# Redesigning a nanobody against endoribonuclease L-PSP

The target was endoribonuclease L-PSP from Alphaproteobacteria.

Target sequence: MSLPERFGIIATEQLSISLGTAHRGFVSVCTVPSDTSAGIEGQVAQVLATLDGLLAEAGTGKSRLLTATIWLRRMADYPGMVAAWNRWVDPANPPALTCCRADMARPDILVEIKLTAAR

Starting nanobody, numbered sequentially rather than by an antibody scheme: QVQLQESGGGLVQPGGSLRLSCAASGGTVEYVTSSWVRQAPGEGREWVSSIRWSDGATFYADSVKGRFTIARDNVKNTLYLLMDSLKSDDTAVYYCAKLAASGLYGGYSHWGQGTQVTVSS

Structure prediction before any mutation:
């Protein structure tokens, strides 16, 4: 049985993660924005561009999404998140969406997005 | 602090070609992936292409496959995007974006300022 593939492996002083993984036809990708000086739309756009690259590394793309989980630091940013999401998503193939309020690892991170996709 | 600067954009007719460059300066960062991302007016950012540092594998968005080629020059520390068969839909600001191995829990850690590509009929 093969081991899962891993993409975007990051190690920090206290954290070791993969931004993307793939196994047996399933792909998971997840990240936060790195440039948090932008407002919600800019932060969402950064995250989605990063996730597109990780999906492509895994041999898939946004037309094959299964689920999207979007955590927002504050629900007041929901309309801005929706605007940025709708500019990016494949409207013929939208994923099952969850959007909830959550505290992030740092206060200036407004959004975190996890996507799962078929491969 | 590492800074990324794109160049090579311009005005071109449909079917034309351009070569974009991204030079890195101001230090050394260990990268996992180097990428091109574009943004058309009123649109979100669209990932275009990536090259993985470890093995040089290249990846392309469906919208550019067969027309664009990503390349790197490790001696000059420069990332390239060779664009052929340009279409009006390729009009955008093109950003160089890089994922650092030691980044603080985030996606692309370094972004350039962008270079404008305009394809007009």
């Amino acid at each position: 049985m093969s081991l899962p593939e891993r993409f975007g492996i990051i190690a920090t002083e206290q954290l070791s993660i993969s931004l993307g993984t793939a196994h047996r036809g399933f792909v998971s990708v997840c990240t936060v924005p790195s440039d948090t000086s932008a407002g919600i739309e800019g932060q969402v756009a950064q995250v989605l561009a990063t996730l597109d690259g990780l999906l492509a590394e895994a041999g898939t793309g946004k037309s094959r999404l299964l689920t999207a989980t979007i955590w927002l630091r504050r629900m007041a940013d929901y309309p801005g998140m929706v605007a940025a999401w709708n500019r990016w998503v494949d409207p013929a193939n939208p994923p099952a969406l969850t959007c909830c309020r959550a505290d992030m690892a740092r206060p200036d991170i407004l959004v975190e997005i996890k996507l799962t996709a078929a491969r | 602090q590492v800074q990324l600067q794109e160049s090579g954009g311009g005005l071109v007719q449909p079917g034309g070609s351009l070569r974009l460059s991204c030079a890195a300066s101001g230090g050394t960062v260990e990268y996992v992936t180097s990428s091109w991302v574009r943004q058309a007016p009123g649109e979100g950012r669209e990932w275009v292409s990536s090259i993985r540092w470890s093995d040089g594998a290249t990846f392309y968005a469906d919208s550019v496959k067969g027309r664009f080629t990503i390349a790197r020059d490790n001696v000059k520390n420069t990332l390239y995007l060779l664009m052929d068969s340009l279409k009006s839909d390729d009009t955008a600001v093109y950003y160089c974006a890089k994922l650092a191995a030691s980044g603080l829990y985030g996606g692309y850690s370094h972004w350039g300022q962008g270079t404008q590509v305009t394809v007009s009929s």

All structures, and every gain or loss in binding, were computed predictions that no measurement confirmed.

1. The first candidate swapped binder Phe59 to His, Leu99 to Ile and Tyr108 to Ala. Phe59 had rested on target Ala56 and Glu57, Leu99 on target Gly8 and Leu19, and Tyr108 had made backbone hydrogen bonds with target Ser34 and Thr50. Predicted binding was sharply reduced, so the start remained the working design. No reliable complex emerged, and no single swap could be blamed.

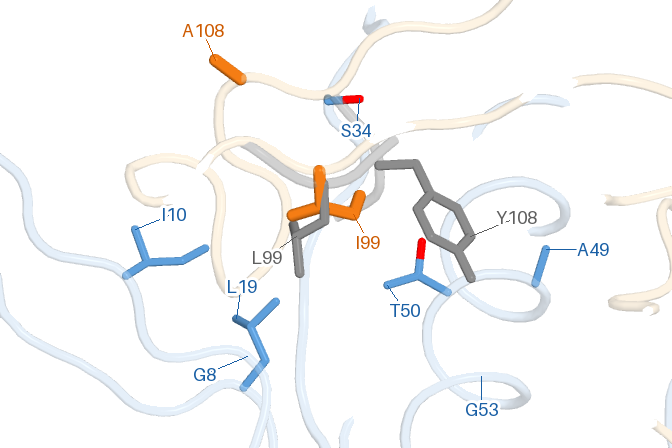
Tyr108 to Ala and Leu99 to Ile, overlaid on the earlier pose near target Leu19, Ser34 and Thr50, with old side chains gray, new ones orange and target residues blue. Only one of the repeated predictions is pictured each time, with dashes for its possible hydrogen bonds; some don't hold up in repeat predictions, and the text doesn't count them.

2. Binder Thr33 to Ser, Gly103 to Asp and Tyr108 to Phe came next. Thr33 had brushed target Glu57, Gly103 had grazed target Ile10 and Thr12, and Tyr108 had engaged target Ser34 and Thr50. The set was predicted to be strongly deleterious. Asp103 settled against target Thr12, but Ser33 had no steady partner, Phe108 only skimmed target Ser34, and binder Gly107 lost its backbone bond to target Val32. A looser grip by CDR3, the third binding loop, probably contributed.

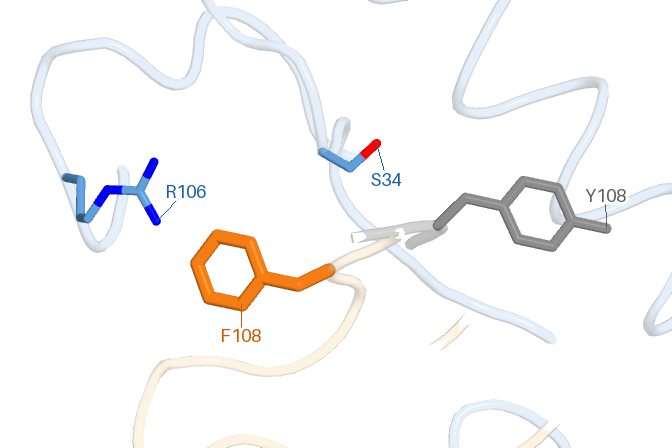
Tyr108 to Phe near target Ser34 and Arg106, with the old binder overlaid on the new pose.

3. Binder Gly106, in light contact with target Ile10, Leu19, Thr31 and Val32, was swapped to Tyr. This was computed to be highly unfavorable. The binder could not be placed with confidence, suggesting that this CDR3 position lacked room for a ring or needed glycine's backbone freedom.

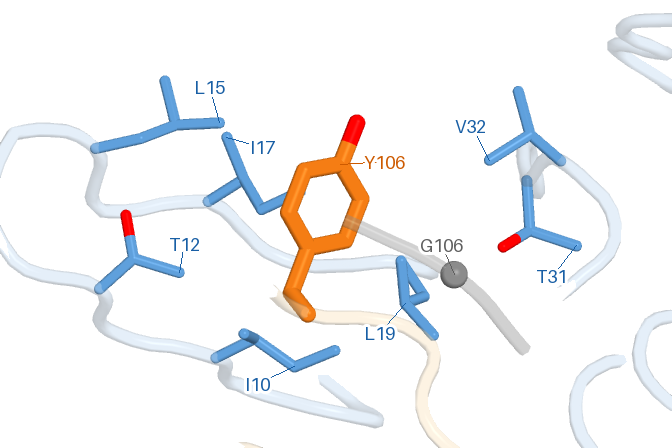
Gly106 to Tyr, overlaid on the earlier pose among target Ile10, Leu19, Thr31 and Val32.

4. This candidate combined binder Trp53 to Leu, Gly106 to Leu and Tyr108 to Pro. Trp53 had no steady partner, Gly106 lay lightly against target Ile10 and Leu19, and Tyr108 bonded to target Ser34 and Thr50. Predicted binding was greatly reduced. The structure was uncertain, though proline, which lacks a backbone amide hydrogen, may have disturbed the loop.

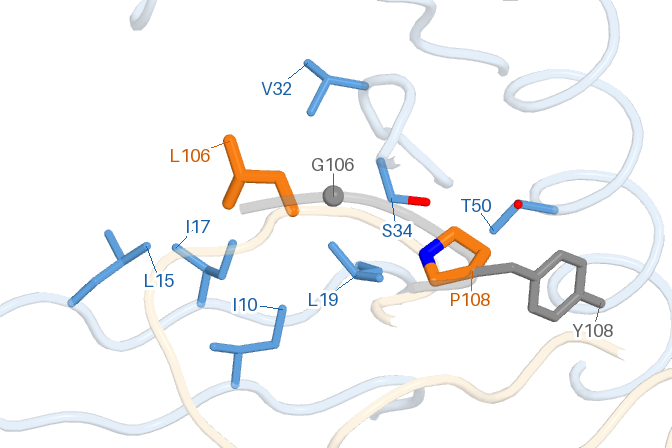
Gly106 to Leu and Tyr108 to Pro near target Ile10, Leu19, Ser34 and Thr50.

5. Binder Tyr105 was swapped to Val. Its ring had lain against target Leu15, Ile17, Val32, Ala105 and Glu112, with a hydrogen bond to Glu112. The swap was predicted to be deleterious. Valine met target Ser34 instead, which apparently did not compensate for the lost contacts.

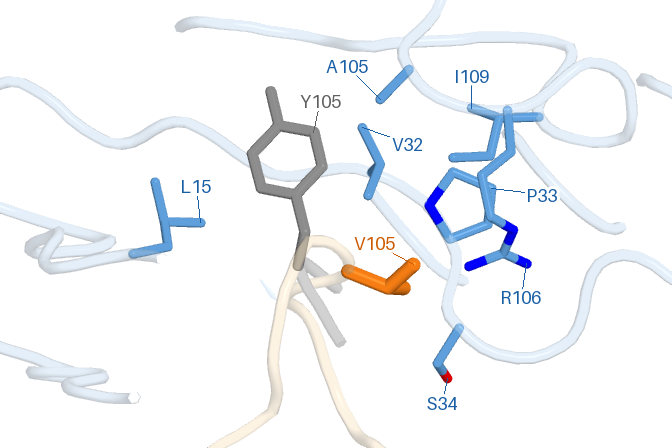
Tyr105 to Val near target Leu15, Val32, Ser34 and Ala105.

6. Binder Phe59 to Asn replaced the CDR2 ring covering target Ala56 and Glu57. The change was computed to be very unfavorable. No dependable pose resulted; a small polar amide probably could not stand in for a broad hydrophobic face on this helix.

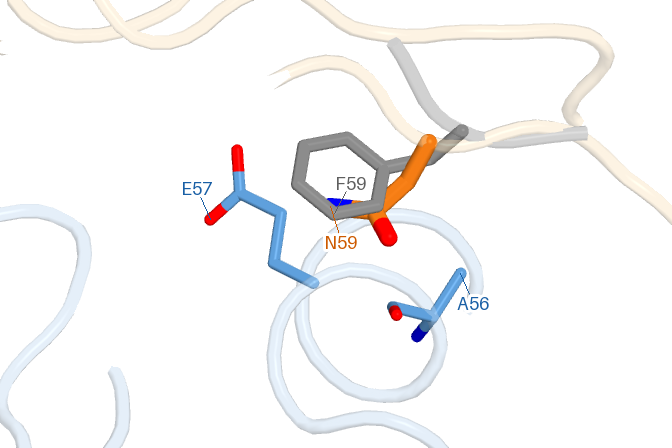
Phe59 to Asn beside target Ala56 and Glu57.

7. Binder Ala101, which grazed target Ile9, Ile10 and Ala11, was swapped to Lys. Predicted binding was essentially unchanged, and the swap was not kept. Lysine still brushed target Ile10 and Ala11, while binder Arg52 gained packing against target Glu57. The longer side chain presumably pointed toward solvent.

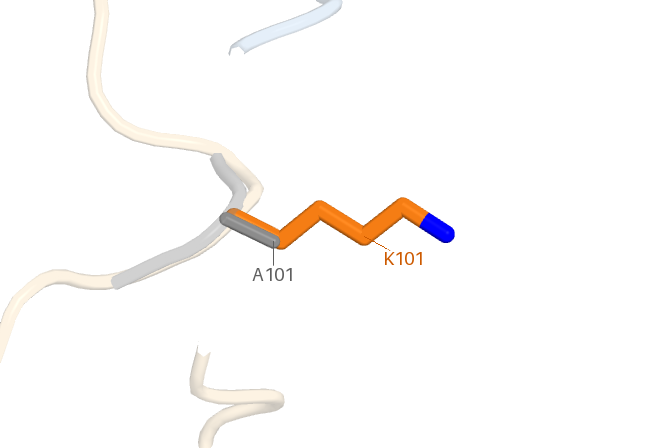
Ala101 to Lys, with no target residue near enough to draw.

8. Binder Thr33 to Ile, Arg52 to Thr and Tyr108 to Phe were made together. Target Glu57 had lightly touched Thr33 and formed a salt bridge with Arg52, while Tyr108 had bonded to target Ser34 and Thr50. The candidate was predicted to be severely deleterious. Its contacts could not be assigned, but losing the charge pair was one plausible cause.

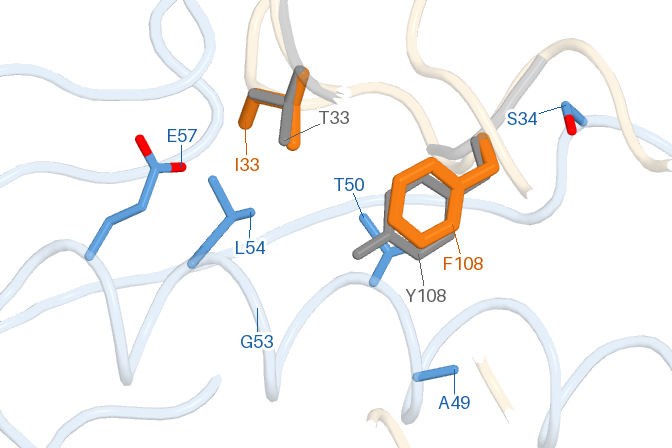
Tyr108 to Phe and Thr33 to Ile, overlaid on the earlier pose near target Ser34, Thr50 and Glu57.

9. Three binder glycines changed: Gly103 to Tyr, Gly106 to Met and Gly107 to Pro. The first two had skimmed the surface around target Ile10, and Gly107 had made backbone hydrogen bonds with target Thr31 and Val32. Predicted binding was steeply reduced, with no trustworthy complex. Added bulk and stiffness may have kept the loop from fitting.

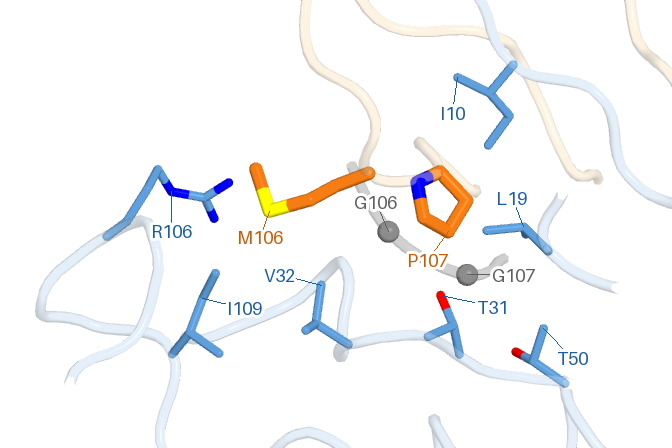
Gly107 to Pro and Gly106 to Met, overlaid on the earlier pose near target Leu19, Thr31 and Val32.

10. Binder Phe59 to Asn was joined by Ser102 to Gly and Gly107 to Ser. Phe59 had covered target Ala56 and Glu57, Ser102 had no lasting contact, and Gly107 had bonded to target Thr31 and Val32. The combination was computed to be strongly unfavorable. Its pose was uncertain, as with Asn59 alone, so it revealed little about the other swaps.

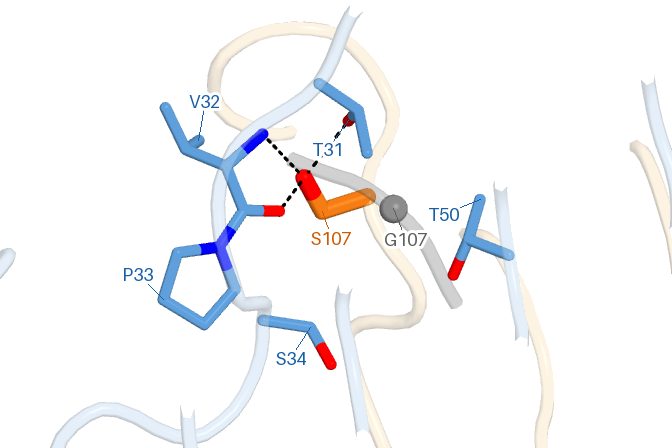
Gly107 to Ser near target Thr31, Val32 and Ser34.

11. Binder Arg52, the salt-bridge partner of target Glu57, was swapped to Tyr. A large reduction in predicted binding followed. No convincing arrangement was found, probably because a neutral ring could not replace arginine's positive charge opposite the carboxylate.

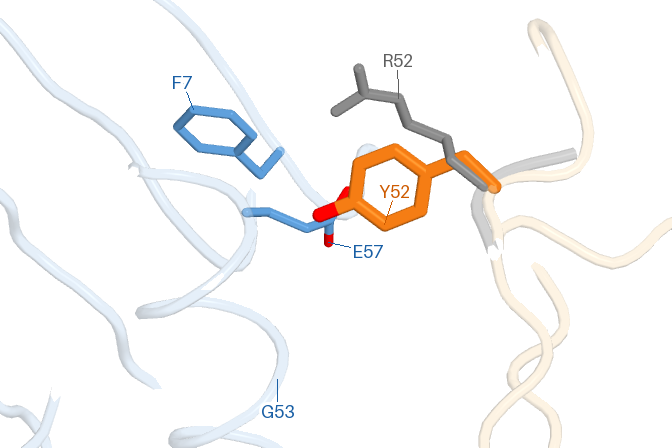
Arg52 to Tyr, overlaid on the earlier pose near target Phe7, Gly53 and Glu57.

12. Binder Gly103 to Met added a side chain where the loop had grazed target Ile10 and Thr12. It was computed to be unfavorable. Methionine leaned on target Ile10, but binder Tyr105 lost its hydrogen bond to target Glu112, suggesting that the new contact displaced neighboring residues.

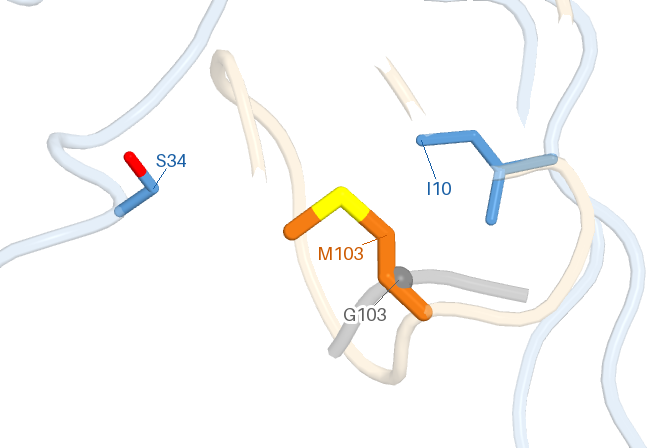
Gly103 to Met near target Ile10 and Ser34.

13. The next candidate carried binder Phe59 to Tyr, Ser102 to Ile and Tyr108 to Ile. Phe59 had met target Ala56 and Glu57, Tyr108 had met target Ser34 and Thr50, and Ser102 had no regular partner. These swaps were predicted to be highly deleterious. Without a reliable structure, the contacts offered no explanation.

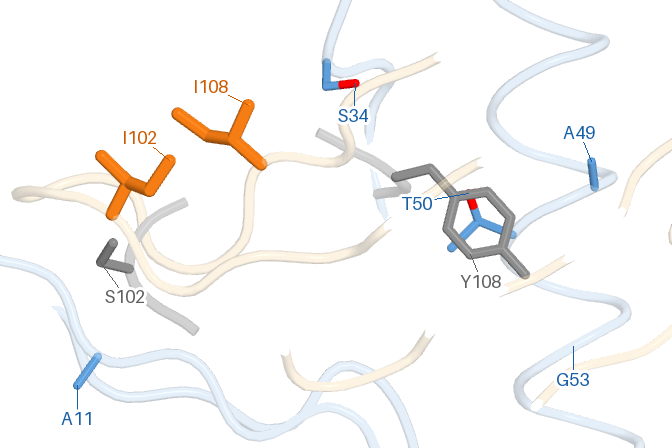
Tyr108 to Ile and Ser102 to Ile, overlaid on the earlier pose near target Ala11, Ser34 and Thr50.

14. Binder Leu99 to Ile, Ser102 to Arg and Tyr105 to Gly were combined. Leu99 had touched target Gly8 and Leu19, Ser102 nothing steadily, and Tyr105 a patch including target Leu15, Ile17 and Glu112. Predicted binding was improved, and this became the working design. Ile99 kept target Leu19, Arg102 brushed target Ala11, and Gly105 grazed target Ile10 and Thr12. Binder Gly103 gained a backbone-to-backbone hydrogen bond with target Ala11, and binder Arg52 added packing against target Glu57. A rearranged loop may have offset the lost ring, although no swap could be credited separately.

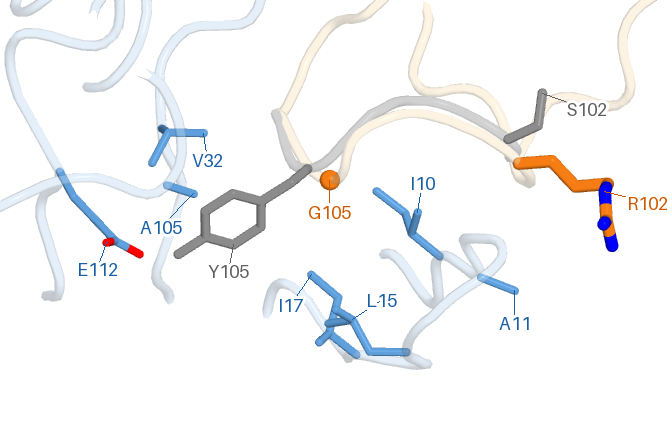
Tyr105 to Gly and Ser102 to Arg near target Ile10, Ala11, Leu15 and Glu112.

15. Binder Gly103 to Asn, Gly106 to Pro and Ser109 to Arg followed. Gly103 had bonded to target Ala11, while Gly106 and Ser109 both had light contacts that included target Ser34. The set was computed to be very unfavorable. No clear pose emerged; perhaps the loop's shape depended on one or both glycines.

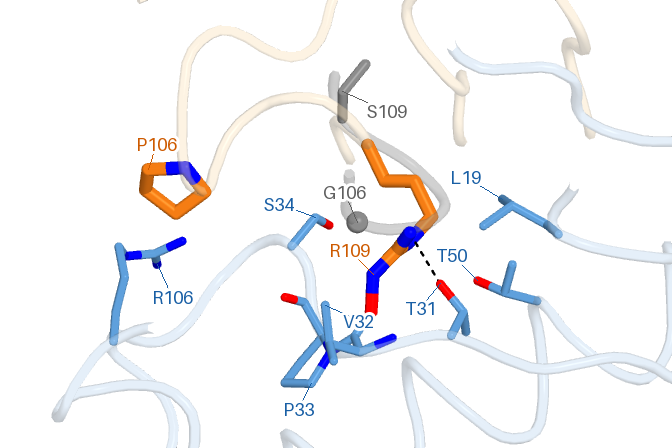
Ser109 to Arg and Gly106 to Pro near target Thr31, Val32 and Ser34.

16. Binder Leu104, in glancing contact with target Thr12 and Arg106, was swapped to Lys. This was predicted to be beneficial and entered the working design. Lys104 lay against target Arg106 and made a backbone hydrogen bond with it. Binder Gly105 gained a backbone bond to target Ser34, while binder Val32 lost its packing against target Gly8. Since lysine and arginine are both positive, loop placement was a likelier cause than attraction between their charges.

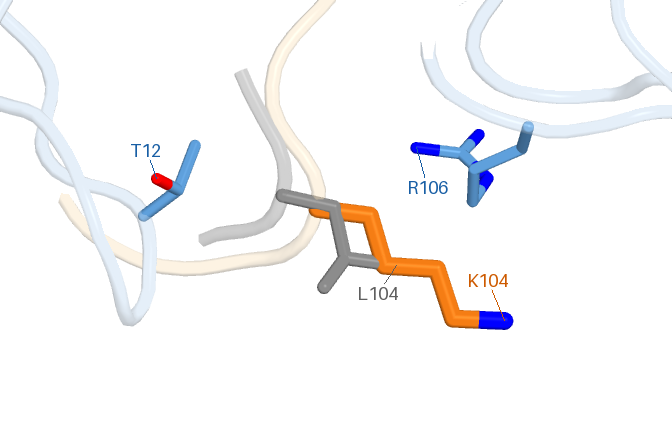
Leu104 to Lys beside target Thr12 and Arg106.

17. This candidate made binder Arg52 to Tyr, Phe59 to Tyr and Gly106 to Leu. Arg52 had paired with target Glu57, Phe59 had covered target Ala56 and Glu57, and Gly106 had skimmed the surface around target Thr31. Predicted binding was greatly reduced, and the complex was uncertain. Tyr52 had been as damaging alone, so the missing salt bridge probably contributed.

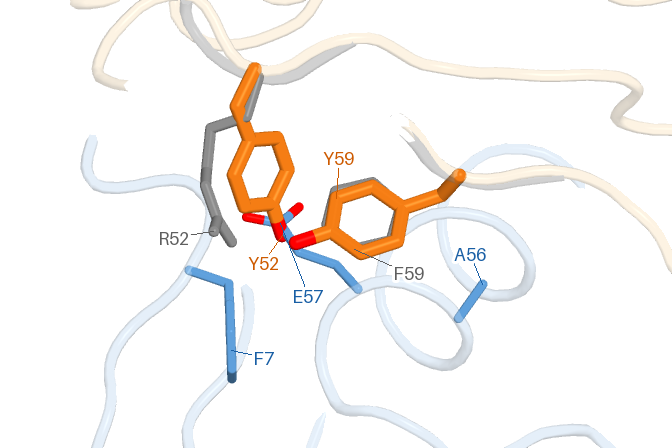
Arg52 to Tyr and Phe59 to Tyr, overlaid on the earlier pose near target Phe7, Ala56 and Glu57.

18. Binder Ser109, which only just reached target Ser34, was swapped to Gly. The change was computed to be favorable and joined the working design. Glycine kept that light touch, while binder Tyr108 gained packing against target Ile10 and Leu19, and binder Arg45 against target Ala45. The contacts recently gained by binder Lys104 and Gly105 were lost. Added flexibility may have let the neighboring tyrosine reach the hydrophobic strand residues.

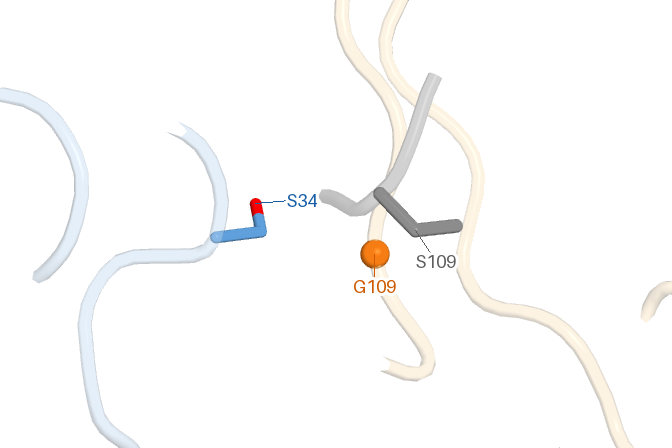
Ser109 to Gly beside target Ser34.

19. Binder Val32 to Trp, Arg52 to Thr and Ile99 to Asn altered residues then resting on target Gly8, Glu57 and Leu19, respectively. The candidate was predicted to be strongly deleterious. It gave no dependable pose, and extra bulk, lost charge or a polar group facing leucine could each have contributed.

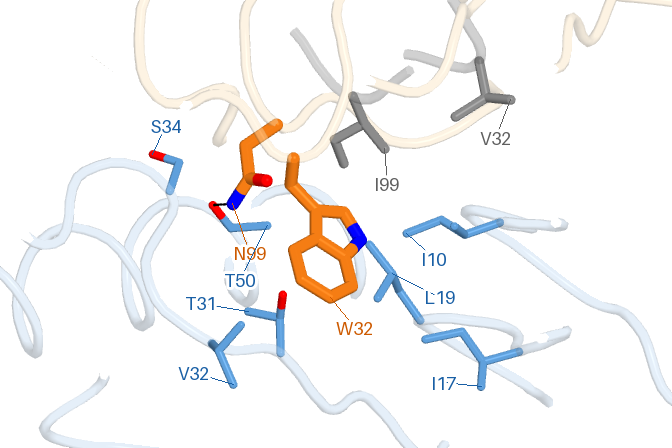
Ile99 to Asn and Val32 to Trp near target Ile10, Leu19 and Thr31.

Candidate 18 was the best overall, with predicted binding greatly improved over the start. It carried Leu99 to Ile, Ser102 to Arg, Leu104 to Lys, Tyr105 to Gly and Ser109 to Gly.

Final sequence: QVQLQESGGGLVQPGGSLRLSCAASGGTVEYVTSSWVRQAPGEGREWVSSIRWSDGATFYADSVKGRFTIARDNVKNTLYLLMDSLKSDDTAVYYCAKIAARGKGGGYGHWGQGTQVTVSS

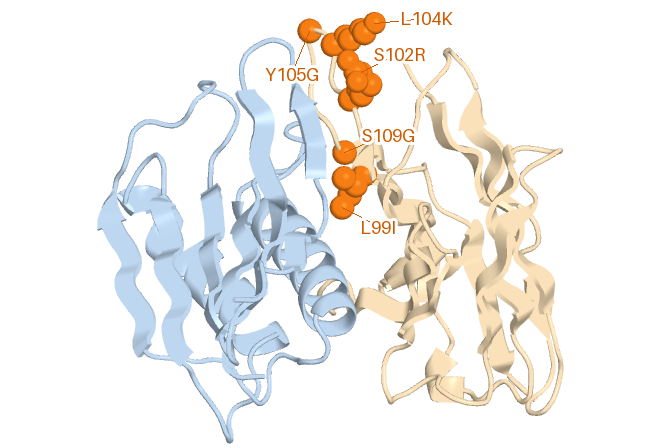
The final complex, with the target pale blue, the binder pale orange and side chains that differ from the start as orange spheres.

Along the target's helix, the predictions favored a positive arginine at binder position 52, opposite target Glu57, and a hydrophobic phenylalanine at 59, over target Ala56 and Glu57. Binder framework residues Val37, Arg45, Trp47 and Trp111 also lined this helix but were never varied.

At the target's strands, the predictions favored a glycine-rich CDR3. In the final model, binder Ala101 and Gly103 paired with the backbone of target Ala11, and aliphatic Ile99 met target Leu19. Binder Tyr108, offering both a ring and hydrogen bonding, covered target Ile10 and Leu19 and bonded to target Thr31. Every candidate replacing it fared much worse, though each carried other swaps. Lysine at binder position 104 and glycine at 109 each improved predicted binding.

The predictions disfavored removing the binder's charge at 52, putting a small polar residue at 59, or adding bulk at Gly103 or Gly106. At binder position 105, valine alone was unfavorable whereas glycine was accepted alongside other swaps, suggesting that the fit of the whole loop mattered more than that one side chain's contacts.